Designing a nanobody against a Xanthomonas uracil-DNA glycosylase-like protein

The surface covered by the starting nanobody was a patch of two helical stretches and the loops that follow them, with hydrophobic side chains lying among charged ones. It belongs to a uracil-DNA glycosylase-like domain-containing protein from Xanthomonas.

Target sequence: MPDSTSYRATLVDSAHVRSLNQWVRGQCQRGLALPFFDPLDGGERARVMVLLESPARHAATPRFVSRDNPVPAQKNLKHFLEQVALPRNETILWNAVPWLPSAGETKKPLRKADLQEGVVMLLDVLSRLPRLHTIVFAGRIAQQCMPSVRESFPLLALFGMPHPSPLSVCTSPEVTKRILSVLSEAKRSLQTAPAAPREG

Starting nanobody: QVQLVESGGGLVQPGGSLRLSCVASGFTDSSSISNWFRQAPGKEREFVAGVFGRNGITYYADSVKGRFTVSRDDAKNTVYLQMNSLKPEDTGVYYCKRVFLLRSLSLWGQGTQVTVSS

Modelled complex:
């Protein structure tokens, strides 16, 4: 199989992700190391976001927020999204604390200030997603973003679920059932009246 | 120091119109996420309308859709709420909430009273 990172990199400026990835480059010029949005996902066409905690360590460059990353949490999430039949081209992934850990450094515990800065970036990303209807917050850290998102985007449908990592999923078979139940609920929410009517 | 100042509230008859303004002072930032909320006495604050993003997407609560229009003038750092066909149930204090993404600032205005009464 061809190197999926190399193929993905050729698509980084595709129309549906171009503006989002230009934003990423702009943040990197401010001194933050952010992964790109995955061009194999929905980009600006996405109707559902799954918000995770923070990027995991891995060596691949360039970095993407991708369910195809060689990280157990992303492998599990990919499996769950396929199982509930959420179309990949209608989904987008992001992280509550979106910057990458520095190479060669131990991942530091997340501080309150990290989440506060990450929330501001999240709100900026959300303002660039005209079709977004629903956000699923994966894990307790991501769920701390919910009040700020609710206040700024009151018409979005917001759901919380357990984190898809093995540290969560392996604690009980009920964790997997809860994740699938929430993702199914999020999918069903797309079949109701639009959460946010648009003008223009 | 940045402040939000709402204005344009008042007493109006049913069917009338008002235009609310929310002016940001103390810096120039043409990009923000801007929402209008309202609160009637004894009730929880509720979302009314908002405008956000670089493409100017607008959102409206069902109760005001077709009657209210949100807009902005980036040169003046101002967000407007045009309220037409006003009803007594639109009575309340209207608040502007703005998130200035480049400054990492989230601010509420002081509110402006709107009273719709015959």
């Amino acid at each position: 199989m061809p190197d999926s990172t190399s193929y993905r990199a050729t698509l980084v400026d595709s129309a549906h992700v171009r503006s989002l990835n230009q934003w990423v480059r702009g943040q990197c010029q401010r001194g933050l190391a952010l992964p790109f949005f995955d061009p194999l996902d929905g980009g600006e066409r996405a109707r559902v976001m799954v918000l995770l905690e923070s990027p995991a360590r891995h060596a691949a460059t360039p970095r993407f927020v991708s369910r195809d990353n060689p990280v157990p949490a992303q492998k599990n999430l990919k499996h769950f999204l396929e199982q509930v039949a959420l179309p990949r081209n209608e989904t987008i992934l992001w992280n509550a604390v979106p910057w990458l850990p520095s190479a060669g450094e131990t991942k530091k515990p997340l501080r309150k200030a990290d989440l506060q800065e990450g929330v501001v970036m999240l709100l900026d990303v959300l303002s660039r997603l005209p079709r977004l209807h629903t956000i699923v917050f994966a894990g307790r850290i991501a769920q701390q973003c919910m009040p700020s998102v609710r206040e700024s985007f009151p018409l979005l449908a917001l759901f919380g679920m357990p984190h898809p990592s093995p540290l969560s999923v392996c604690t009980s078979p009920e964790v997997t059932k809860r994740i699938l139940s929430v993702l199914s609920e999020a999918k069903r929410s797309l079949q109701t009246a639009p959460a946010a009517p648009r003008e223009g | 120091q940045v402040q939000l100042v709402e204005s344009g509230g008042g007493l109006v008859q049913p069917g009338g119109s008002l235009r609310l303004s929310c002016v940001a002072s103390g810096f120039t930032d043409s990009s923000s996420i801007s929402n209008w909320f309202r609160q009637a006495p004894g009730k929880e604050r509720e979302f009314v309308a908002g405008v956000f993003g670089r493409n100017g997407i607008t959102y409206y609560a069902d109760s005001v859709k077709g009657r209210f229009t949100v807009s902005r003038d980036d040169a003046k750092n101002t967000v407007y709420l045009q309220m037409n066909s006003l009803k007594p149930e639109d009575t309340g204090v209207y608040y502007c909430k703005r998130v200035f993404l480049l400054r990492s600032l989230s601010l509420w205005g002081q509110g402006t009273q709107v009273t719709v009464s015959s």

All structures and effects on binding here are a model's predictions, presumably reasonable but not measured. Residues are numbered sequentially along each chain, without an antibody numbering scheme.

At the start, the binder's CDR3 lay against target V120, L123 and D124, while CDR1 and CDR2 met at target S127 and F153. Binder N35 and K97 made polar contacts around target E151, and framework residues F37 and F47 rested on target P154. Each design was made from the best design so far and compared with it.

Design 1. The I33M+F52Y variant showed poorer predicted binding. Binder I33 in CDR1 and F52 in CDR2 had both packed against target S127 and F153, with I33 also reaching L123. A flexible methionine or an added hydroxyl may have disturbed this shared patch, but the variant could not be placed reliably, and both changes were dropped.

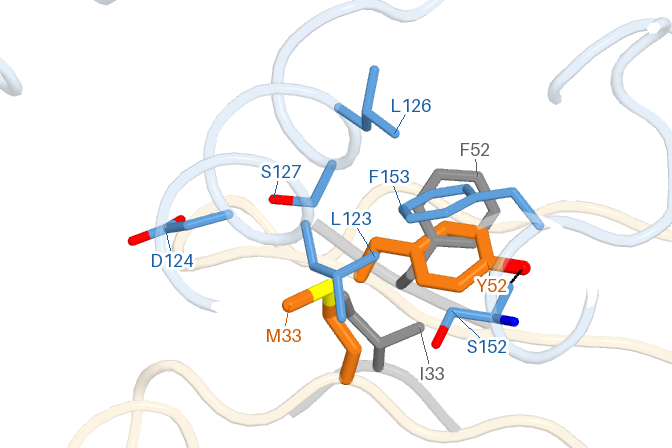
I33M+F52Y near target L123, S127 and F153, with old side chains in gray, new ones in orange and target residues in blue. Dashes in these pictures mark polar contacts in a single prediction; the text follows the consensus of the predictions, so the two can differ.

Design 2. Carrying I33H+S104W, the binder was impaired in predicted binding. Histidine put a polar ring into the largely hydrophobic surroundings of position 33, and tryptophan added much bulk where CDR3 serine had touched target V120. No dependable pose emerged to say which mattered, and neither was kept.

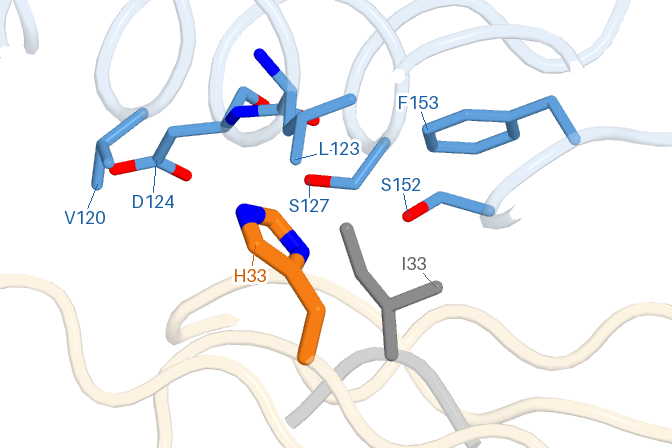
I33H near target L123, S127 and F153.

Design 3. With L101F, predicted binding improved. The CDR3 leucine had packed against target L123 and D124; phenylalanine kept both and reached S127, probably because its ring covered more of the helix. The binder also shifted: its R54 gained a hydrogen bond to target S127, I33 traded target L123 for S152, and the framework lost some contact with target P154 and L155. L101F was carried forward.

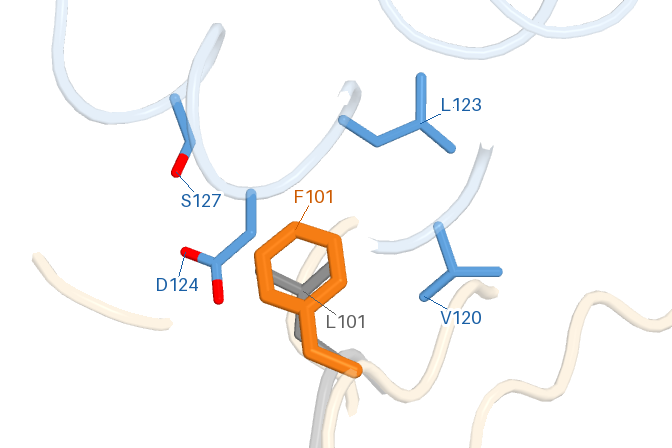
L101F beside target L123, D124 and S127.

Design 4. The N35D+K97R variant showed much poorer predicted binding and had no trustworthy pose. Binder N35 in CDR1 had hydrogen-bonded to the backbone of target E151 and S152, and K97 in CDR3 had formed a salt bridge with E151. Aspartate lacks the amide hydrogen-bond donor and could repel E151, while arginine keeps the charge but alters its geometry. Both changes were discarded.

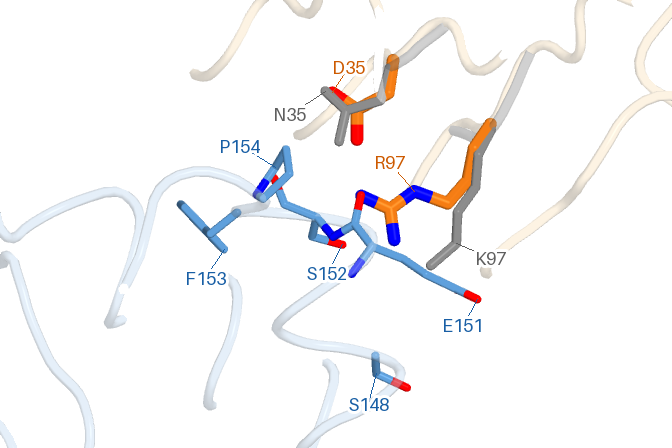
N35D+K97R, laid onto the earlier pose, near target E151 and S152.

Design 5. Carrying I33V+F101N, the binder was greatly impaired in predicted binding, and its position became uncertain. Binder I33 had touched target S152 and F153, and F101 had covered target L123, D124 and S127. Replacing the ring with a small polar amide was plausibly the greater disruption, though the pair could not establish that. Neither change was retained.

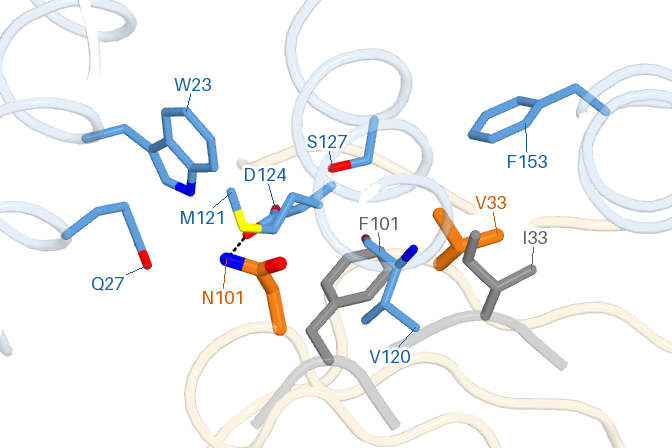
I33V+F101N near target D124, S127 and F153.

Design 6. With S34T+V99I, predicted binding weakened. Binder S34 in CDR1 had no steady target contact, whereas V99 in CDR3 had packed against target L123. Each change added one carbon, perhaps crowding the interface or the nanobody itself. Without a reliable pose the cause remained open, and the pair was set aside.

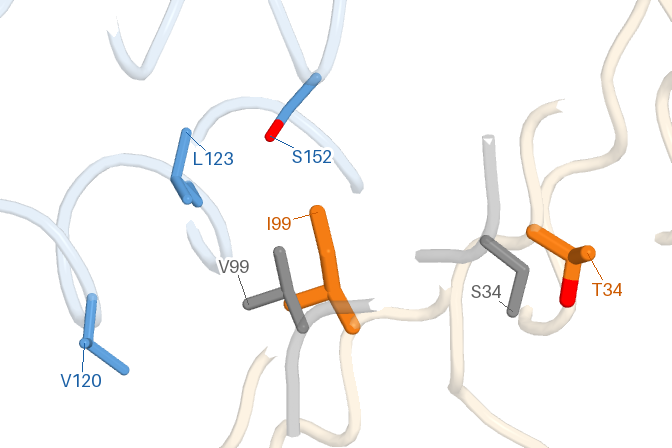
S34T+V99I near target V120, L123 and S152.

Design 7. The R54W+F101Q variant showed far poorer predicted binding, with no settled pose. Binder R54 in CDR2, though close to the like-charged target R128, had formed a salt bridge with D124 and a hydrogen bond to S127. Tryptophan removed that charge, while glutamine again replaced the ring at 101 with an amide. Either loss might have sufficed, and both changes were dropped.

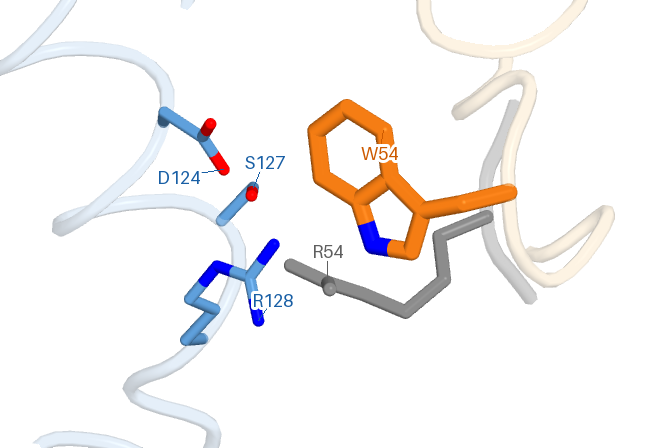
R54W, laid onto the earlier pose, beside target D124, S127 and R128.

Design 8. Carrying I33T alone, the binder was severely impaired in predicted binding and could not be positioned with confidence. Threonine is branched like isoleucine, but smaller and hydroxylated. The contact with target S152 and F153 seemed to tolerate that polar group poorly, and I33 stayed.

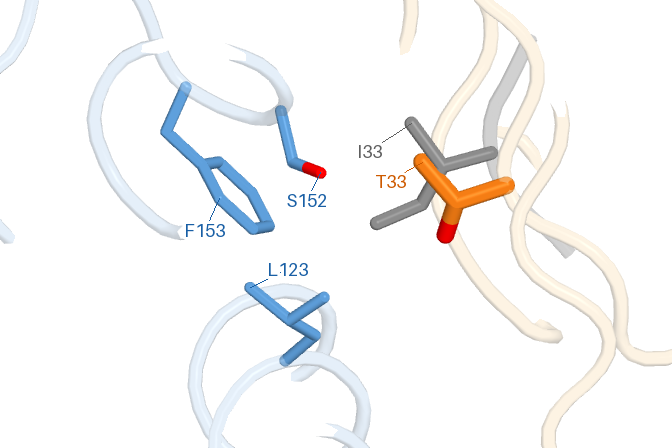
I33T near target L123, S152 and F153.

Design 9. With N35G, predicted binding weakened sharply, leaving no dependable pose. Glycine removed the side chain that had hydrogen-bonded to the backbone of target E151 and S152, and may also have loosened the binder's own backbone. This single change suggested that N35 was an anchor, and the asparagine was retained.

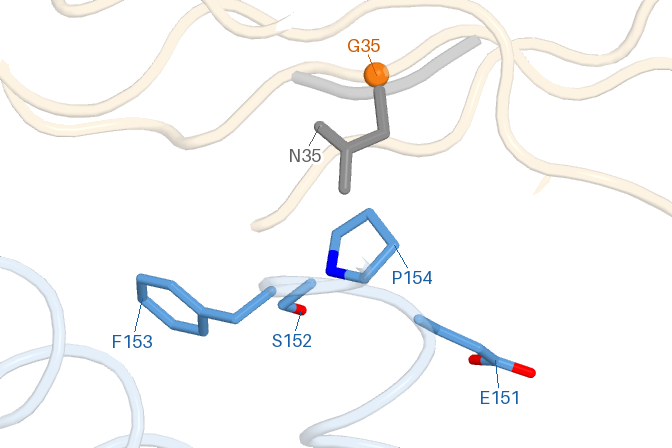
N35G, laid onto the earlier pose, near target E151 and S152.

Design 10. The F52V+G53L variant showed better predicted binding. In CDR2, F52 had packed against target F153, whereas valine touched S127; position 53 made no steady contact before or after. Binder F37 regained target P154, and F47 regained L155. A reshaped CDR2 may have let the framework settle closer, but neither change could take the credit alone. Both were carried forward.

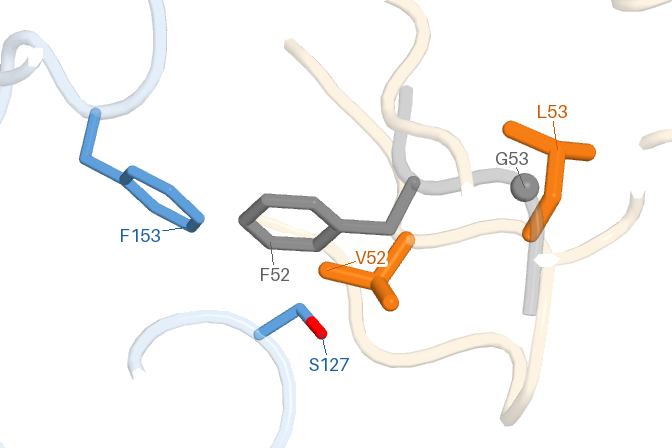
F52V+G53L near target S127 and F153.

Design 11. Carrying V52S, the binder was strongly impaired in predicted binding, and no clear pose was found. Valine had packed against target S127. Serine might seem a natural partner for another serine, but the result suggested that this position needed some nonpolar bulk. V52 stayed.

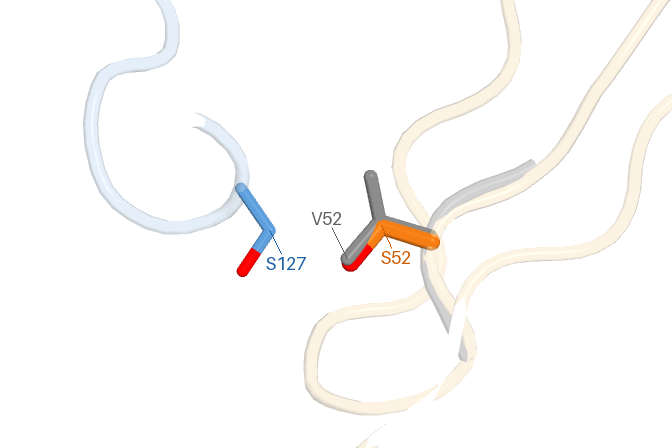
V52S beside target S127.

Design 12. With I33Y, predicted binding weakened greatly, and the variant had no reliable placement. A large ring with a hydroxyl probably did not fit where isoleucine had met target S152 and F153. The change was discarded.

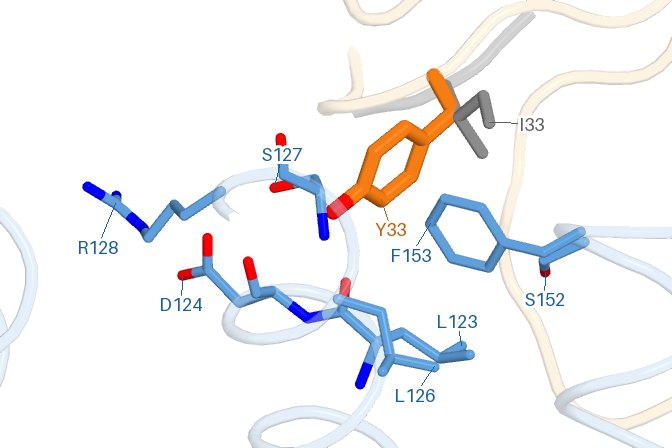
I33Y, laid onto the earlier pose, near target L123, S127, S152 and F153.

Design 13. The I33V variant showed better predicted binding. Valine kept the contact with target S152 and gave up F153, and the pose shifted. A lost contact does not explain a gain, though a smaller side chain may have allowed closer seating. Since threonine is nearly the same size, nonpolar character seemed to matter too. I33V, earlier tried only with F101N and on a different background, was carried forward.

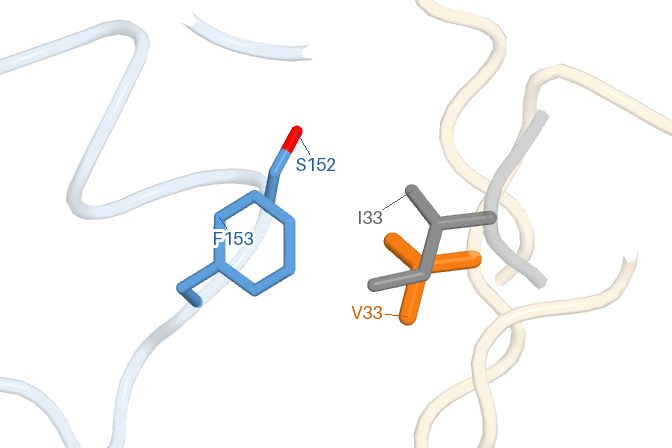
I33V beside target S152 and F153.

Design 14. Carrying V99A, the binder was greatly impaired in predicted binding and lacked a credible pose. Binder V99 had by now come to pack against target E151 and S152. Trimming it probably left a gap at this part of the interface, and valine was retained.

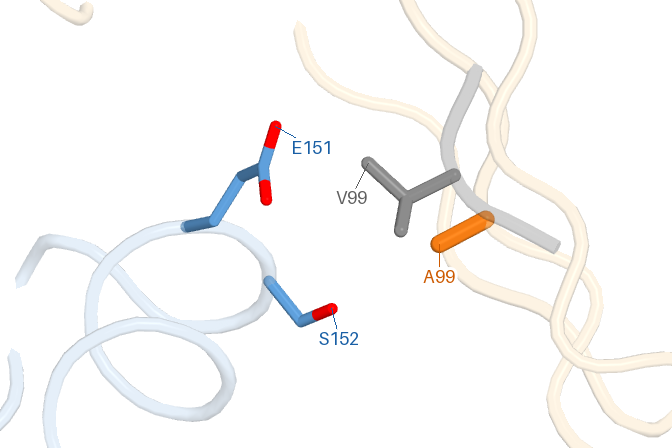
V99A beside target E151 and S152.

Design 15. With S31F, predicted binding improved. The CDR1 serine had made no steady contact, whereas phenylalanine packed against target V120 and D124. The ring apparently extended the covered surface along the helix, and the change was carried forward.

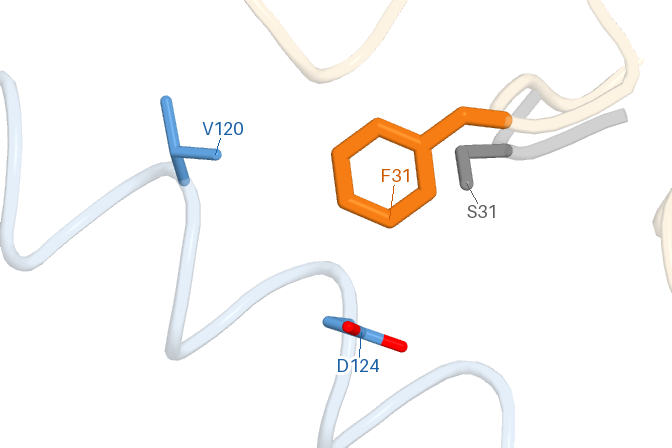
S31F beside target V120 and D124.

Design 16. The I57L+S104L variant showed better predicted binding. In CDR2, L57 packed against target P130 as isoleucine had. In CDR3, S104 had by then no steady contact, while leucine reached target V119 and V120. Binder K97 also gained a hydrogen bond to the backbone of target E151, and F101 lost target S127. The new hydrophobic contact was a likely contributor, though it was not tested alone. Both changes were kept.

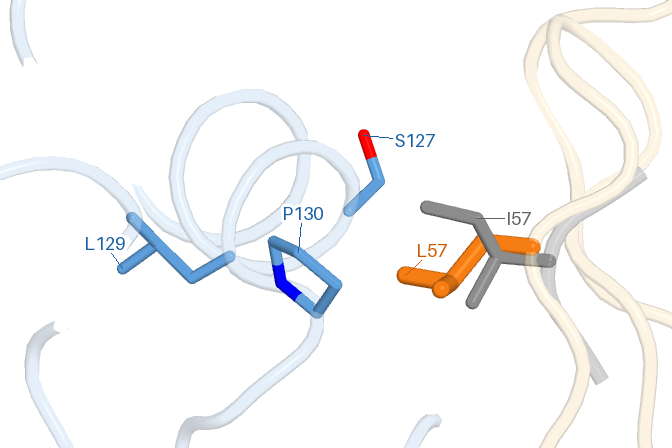
I57L near target S127, L129 and P130.

Design 17. Carrying Y59L+V99D, the binder was severely impaired in predicted binding, with its pose unresolved. Binder Y59 in CDR2 had packed against target F153, and V99 against E151 and S152. Leucine removed an aromatic partner, and aspartate put a negative charge beside a glutamate. Either could have been responsible, and both were dropped.

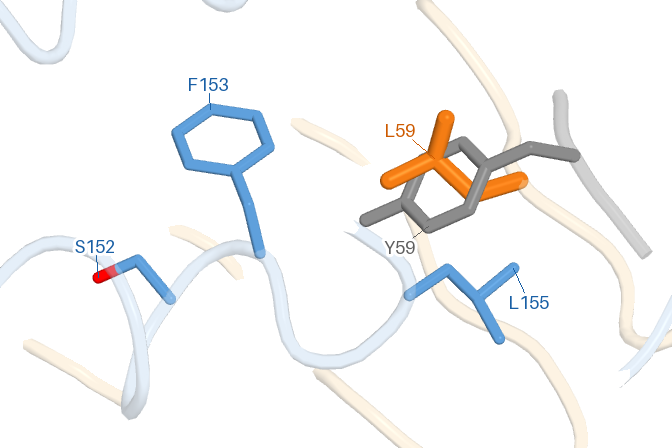
Y59L near target S152, F153 and L155.

The best design overall was design 16, which carried S31F+I33V+F52V+G53L+I57L+L101F+S104L. It had a confidently modelled interface and far better predicted binding than the start.

Final nanobody: QVQLVESGGGLVQPGGSLRLSCVASGFTDSFSVSNWFRQAPGKEREFVAGVVLRNGLTYYADSVKGRFTVSRDDAKNTVYLQMNSLKPEDTGVYYCKRVFFLRLLSLWGQGTQVTVSS

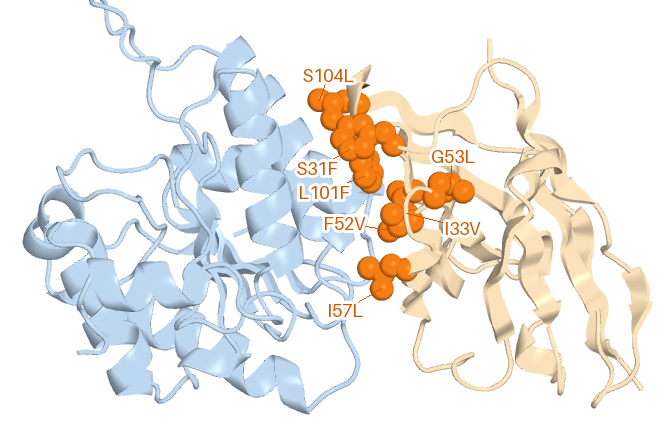
The final complex, with the target in pale blue, the binder in pale orange and side chains that differ from the start as orange spheres.

On this target, the predictions favored hydrophobic cover for the helix bearing V119, V120 and L123, supplied by phenylalanines at binder positions 31 and 101 and leucine at 104. They favored compact nonpolar side chains nearby, with valine at binder positions 33 and 99 against target S152 and at 52 against S127. Binder Y59, F37 and F47 covered the target's F153 to L155 loop, and L57 met target P130.

Among polar contacts, the predictions favored keeping binder N35 on the backbone of target S152. They also supported keeping the salt bridges from binder K97 to target E151 and from binder R54 to target D124, although those residues were changed only in pairs. The clearest things to avoid were threonine or tyrosine at binder position 33, glycine at 35, serine at 52 and alanine at 99. On the weaker evidence of paired changes, the predictions also disfavored polar amides at 101 and acidic side chains facing target E151.